# Side-chain changes in a minibinder against adenylosuccinate lyase

The starting design is a helical minibinder of 64 residues, modelled against adenylosuccinate lyase from Lactobacillales, possibly just one domain of the enzyme. All structures and binding outcomes here are computed predictions, not measurements.

Target sequence: MLERYSRPEMQQIWSLQNQYQSWLEVEVLACQAWSKVGEVPEADALKITENASFTTERVQELEKVTKHDVVAFTRAVSESLGAERKWVHFGLTSTDVVDYSSGLSFKASRRRFTGRFKRVISNY

Starting design: GPSAVLRAIVMAYLVYSGNWKKLGYESPEDVRKDLEEIYEKSEGRDKKIAKKALKIIEEAIKNQ

This is the structural model for those sequences.
């Protein structure tokens, strides 16, 4: 009975953990940035910076209910916090988390061309 | 769009924290120039937030 411990299953778990860690960095960074401009209380941003955490297992459990990976993730992170959890994901969309965690530059918008238009560089 | 103001505040914070290279810029002044364009194109509440972000980045550059 070796099937339930396959190498591909373990590789998927490690890949998910790395992805979720990148998402956490975006969520924490957003709270820090919002705090700097006065939209998130500084004390709450500090608690989130220091304490926000997750486990891959908990995110996967929650995804069975939420049917949405980023929603499951933000809920799992919120479980690691107290009242400051209300600021997790503040001012973000699921797309913001995915795009910024994938290493997309803030410097210029990028569009993939497959057709008749030239690349356009613009600010975000 | 709604992500423009998020970009502005993250740009300012990363310059403030000394991490502007993570944005893909060669200088913090280049970050400020792009933030100025976000501010110019912004309206209403977003413009007020972008203005705060500009003040933060200008202070950070001045103090470096």

The binder's helix 1 makes most of the contacts. Its I9, V10, Y13 and L14 cover a largely nonpolar target surface formed by L29, A33, W34, V37 and F106, while its L6 reaches target L92, D96 and Y100. Binder L23 and Y25 lie against target F106 and K107. From helix 4, binder I49 and I56 add nonpolar contacts, and R45 forms a salt bridge with target E39.

1. The first mutant is L6->W/R7->Y. Binder L6 rests against target L92, D96 and Y100, and R7 hydrogen-bonds to the backbone of target Y124. The mutant ranks far worse. The tryptophan adds target V26, W34 and a hydrogen bond to D96, the tyrosine meets target Y100 and F113, and the binder moves. Two neighboring aromatics may be too bulky for the original fit, despite the new contacts.

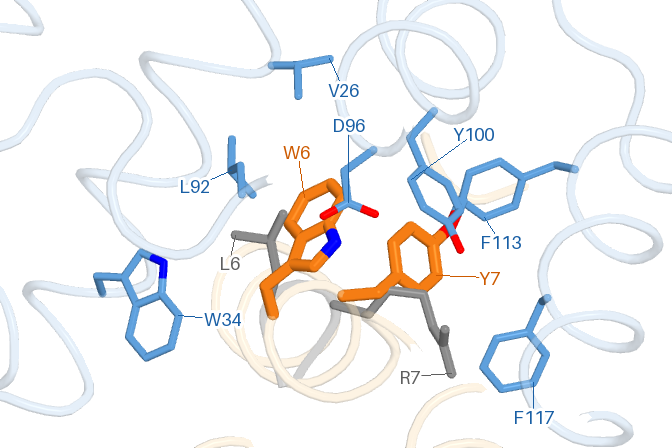
L6->W/R7->Y near target W34, D96, Y100 and F113, with old side chains gray, new ones orange and target residues blue. Only one of the repeated predictions is pictured each time, with dashes for its possible hydrogen bonds; the text counts only contacts that most of the models share.

2. R7->W/A53->Y replaces the arginine bonded to target Y124 and a helix 4 alanine that grazes target V37. The calculation strongly disfavors the pair. No reliable binding arrangement emerges, so neither large ring can be singled out as the cause.

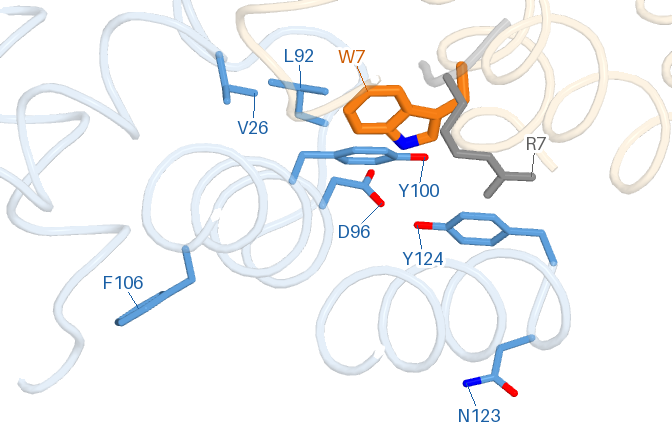
R7->W with target Y100, F106 and Y124.

3. Y13->F removes the hydroxyl from a tyrosine lying across target L29, Q32, A33 and K36. The modelled interface deteriorates sharply, and the binder cannot be placed with confidence. The starting contacts do not explain so large an effect, although a hydroxyl plausibly suits the polar edge formed by target Q32 and K36.

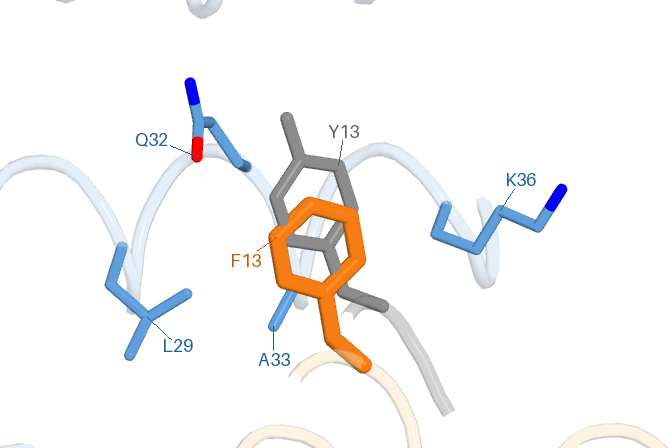
Y13->F with target L29, Q32, A33 and K36.

4. In V10->I/Y16->S, the valine touches target L29 and F106, and the tyrosine leans on and hydrogen-bonds to target K36. This mutant ranks better and becomes the best design so far. I10 keeps the valine's partners, S16 only brushes target K36, and binder Y25 gains contact with target F106, including a hydrogen bond to its backbone. Isoleucine's extra carbon may fill the nonpolar patch more fully, but the two mutations' contributions cannot be separated.

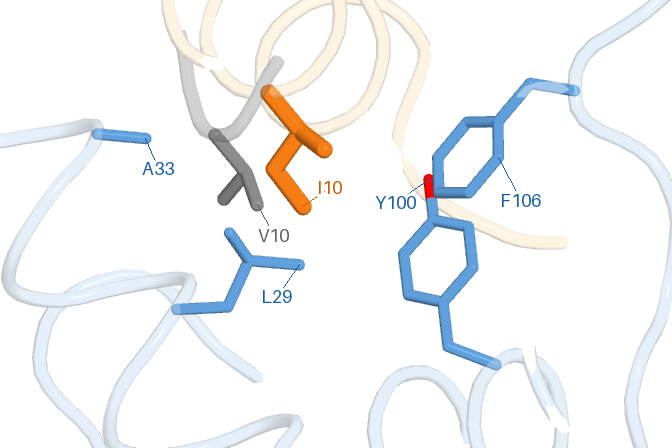
V10->I with target L29, A33 and F106.

5. R7->E/D34->P alters an arginine that now rests on target F106 and a helix 3 aspartate hydrogen-bonded to the backbone of target A108. The ranking is essentially unchanged, and the pair is not kept. The backbone of E7 hydrogen-bonds to target Y100, P34 makes no lasting contact, and binder L23 and Y25 leave target F106. The gain may offset the losses, or the lost contacts may matter little.

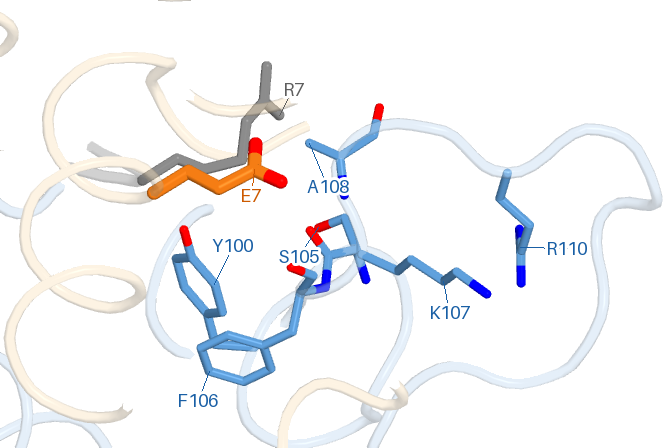
R7->E with target Y100, F106 and K107.

6. D34->Y changes the same binder aspartate, with its bond to target A108, on its own. The result ranks far worse. The tyrosine only skims target F106, binder Y25 loses its hydrogen bond there, and binder L6 trades target D96 and Y100 for W34. The preceding mutant gave up both hydrogen bonds at no net cost, so the ring's bulk is the likelier problem.

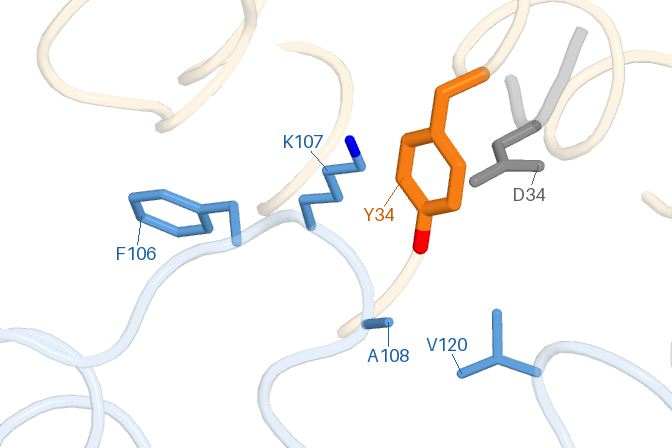
D34->Y with target F106, K107 and A108.

7. I9->A shortens a side chain that sits against target A33, W34 and V37. The modelled interface improves, making this the best design so far. Alanine keeps the same partners, binder I10 gains target A33, and binder L6 exchanges target D96 and Y100 for A30 and W34. The small methyl group probably lets helix 1 settle closer to the target helix.

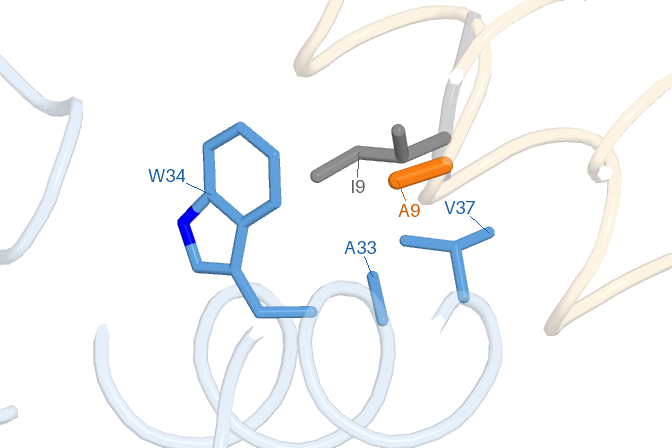
I9->A with target A33, W34 and V37.

8. K21->I/Y25->I replaces a lysine with no persistent target contact and the loop tyrosine beside target K107. The pair is heavily disfavored by the calculation. Neither isoleucine engages the target, and the binder changes position. A short, branched side chain probably cannot match the tyrosine's reach, though an effect of I21 is not excluded.

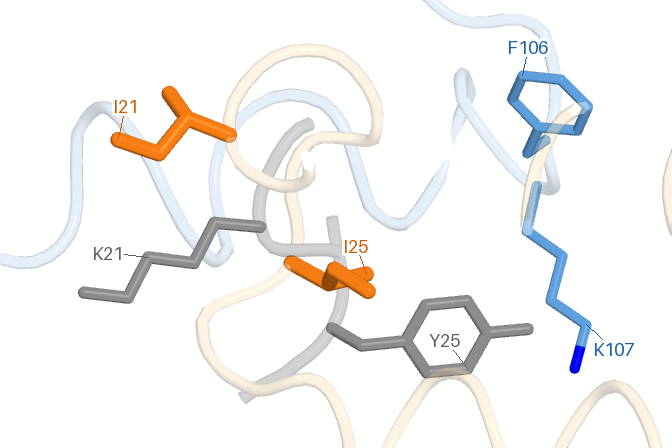
K21->I/Y25->I with target F106 and K107.

9. L6->Q puts an amide in place of the leucine nestled among target A30, W34 and L92. The mutant ranks worse. Glutamine loses target A30 while hydrogen-bonding to target Y100 and the backbone of G91. Burying a polar group means stripping away its water, a cost these bonds apparently do not repay.

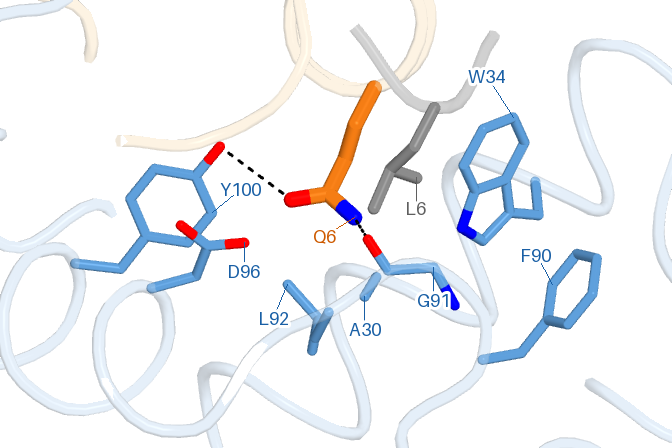
L6->Q with target A30, W34, G91, L92 and Y100.

10. L6->I/K22->Y changes that same leucine and a lysine that just reaches target F117. The calculation finds little difference, and the best design so far stands. I6 retains target A30, W34 and L92, while Y22 meets target F113. The binder shifts, taking its R7 and L23 off target F106, so gains and losses may cancel.

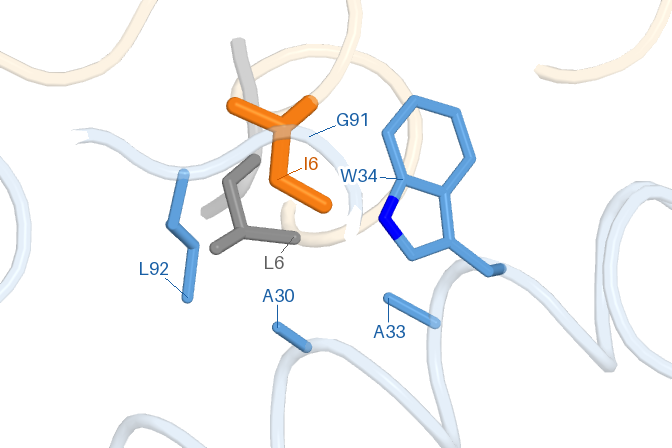
L6->I with target A30, W34 and L92.

11. G1->H/A9->L enlarges the terminal glycine, which is marginally in touch with target D96, and the alanine facing target A33, W34 and V37. The modelled interface deteriorates greatly. H1 finds no stable partner, the binder is displaced, and both L9 and I10 are out of contact with target A33. Leucine probably wedges the helices apart, although the histidine may contribute.

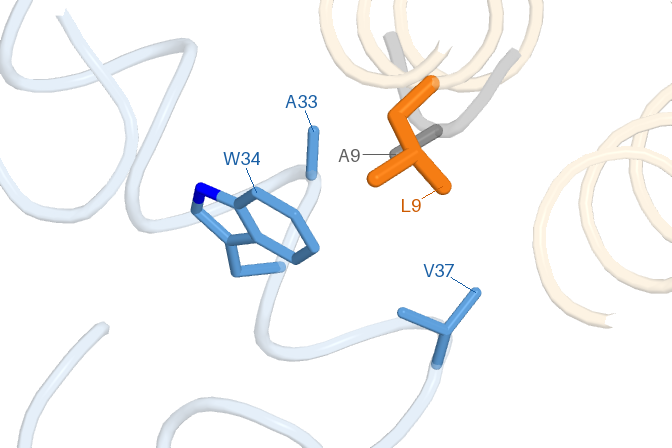
A9->L with target A33, W34 and V37.

12. I10->V/A53->R trims the isoleucine touching target L29, A33 and F106 and lengthens the alanine near target V37. This mutant ranks far worse, with no dependable model of the complex. Valine was accommodated in the starting design, so suspicion falls more on the arginine, which may lack room as Y53 may have.

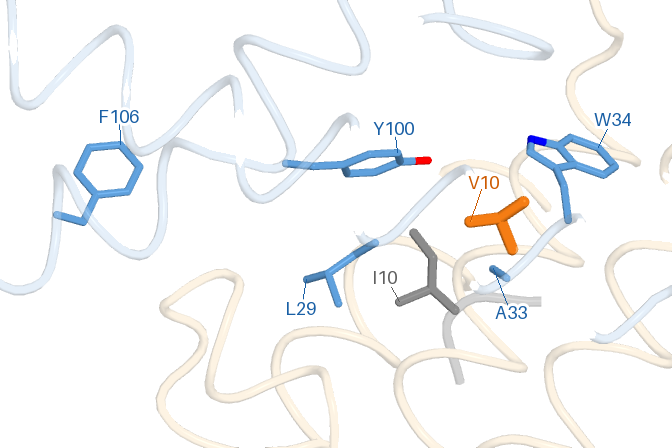
I10->V with target L29, A33 and F106.

13. L23->R/Y25->R places positive charges where the binder meets target F106 and K107, respectively. The calculation disfavors it by a wide margin. The binder reorients, leaving R23 faintly touching target L104 and R25 without a steady partner. Lost nonpolar contact and repulsion from target K107 are both plausible causes.

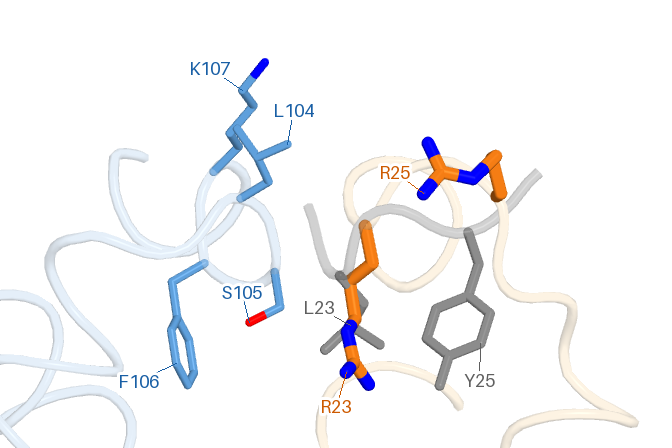
L23->R/Y25->R with target L104, F106 and K107.

14. L6->I/K52->L changes the leucine beside target A30, W34 and L92 and a helix 4 lysine resting on target V37. The ranking holds about level, and neither mutation is carried forward. Both new residues keep their predecessors' partners, and binder L23 gains a backbone-to-backbone hydrogen bond with target F106. Leucine presumably supplies the same hydrocarbon contact as the lysine's stem.

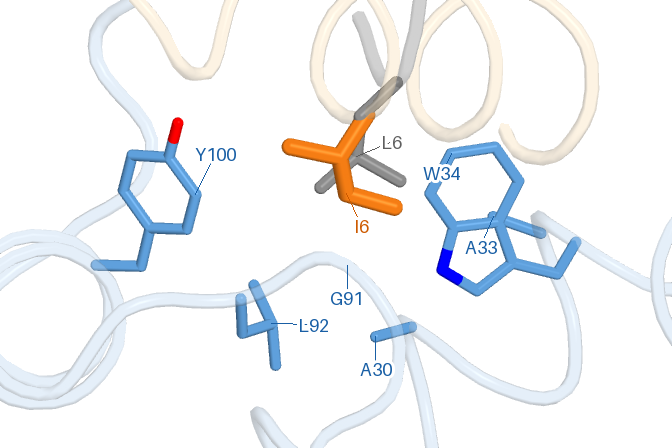
L6->I with target A30, W34, L92 and Y100.

15. P2->E/D34->T replaces a proline lying against target D96 and Y100 and the aspartate, now only brushing target K107. The modelled interface deteriorates. The binder shifts, E2 merely grazes target G91, and T34 has no consistent contact. Glutamate may be repelled by target D96, but its effect is not isolated.

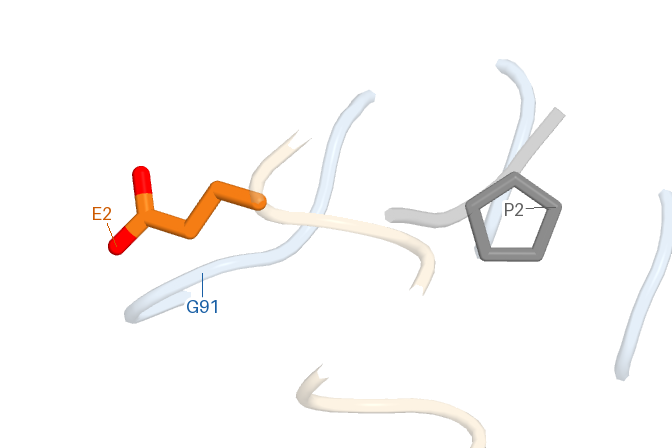
P2->E near target G91, with the old binder laid onto the new pose.

16. A9->Y/S16->D changes the alanine against target A33, W34 and V37 and the serine at the fringe of target K36. The mutant ranks far worse, and no credible placement is found. Crowding at binder position 9 would agree with the alanine and leucine results, though the aspartate's role is unknown.

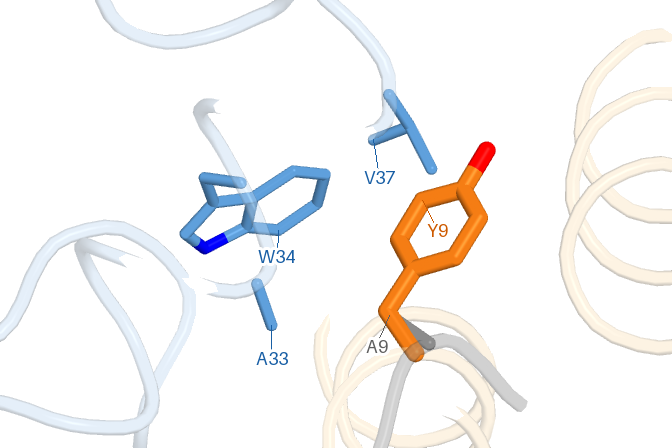
A9->Y with target A33, W34 and V37.

The best design overall is mutant 7, which carries I9->A/V10->I/Y16->S. It ranks far better than the start, and its interface is predicted with confidence.

Final design: GPSAVLRAAIMAYLVSSGNWKKLGYESPEDVRKDLEEIYEKSEGRDKKIAKKALKIIEEAIKNQ

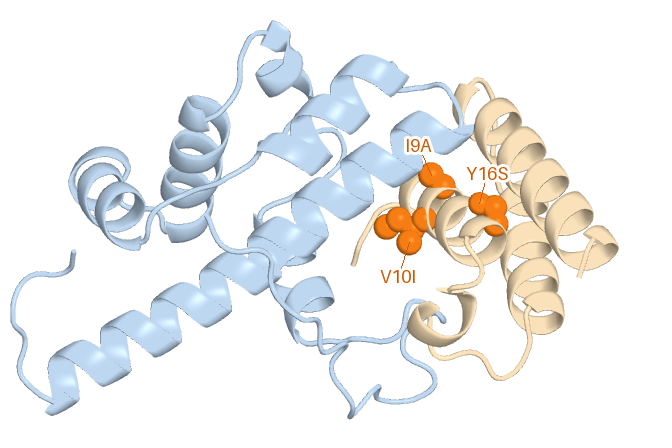
The final complex, with the target pale blue, the binder pale orange and side chains that differ from the start as orange spheres.

For this target, the predictions favor a close-fitting, largely nonpolar face on the binder's helix 1. They favor leucine or isoleucine at position 6 against target A30, W34 and L92, alanine at 9 against target A33, W34 and V37, and isoleucine at 10, selected together with serine at 16, against target L29 and F106. Position 13 needs to remain tyrosine, whose hydroxyl may matter because the residue hydrogen-bonds to target Q32 in the final model.

Around that core, the predictions support keeping binder P2 by target Y100, and L23 and Y25 by target F106 and K107, though these were changed only in pairs. Binder L14, R45, I49 and I56 also contact the target but are untested. The changes to avoid are glutamine at binder position 6, tyrosine at 34 and, on the evidence of paired mutations, large side chains at 9 or 53, aromatics at 6 and 7, and arginines at 23 and 25.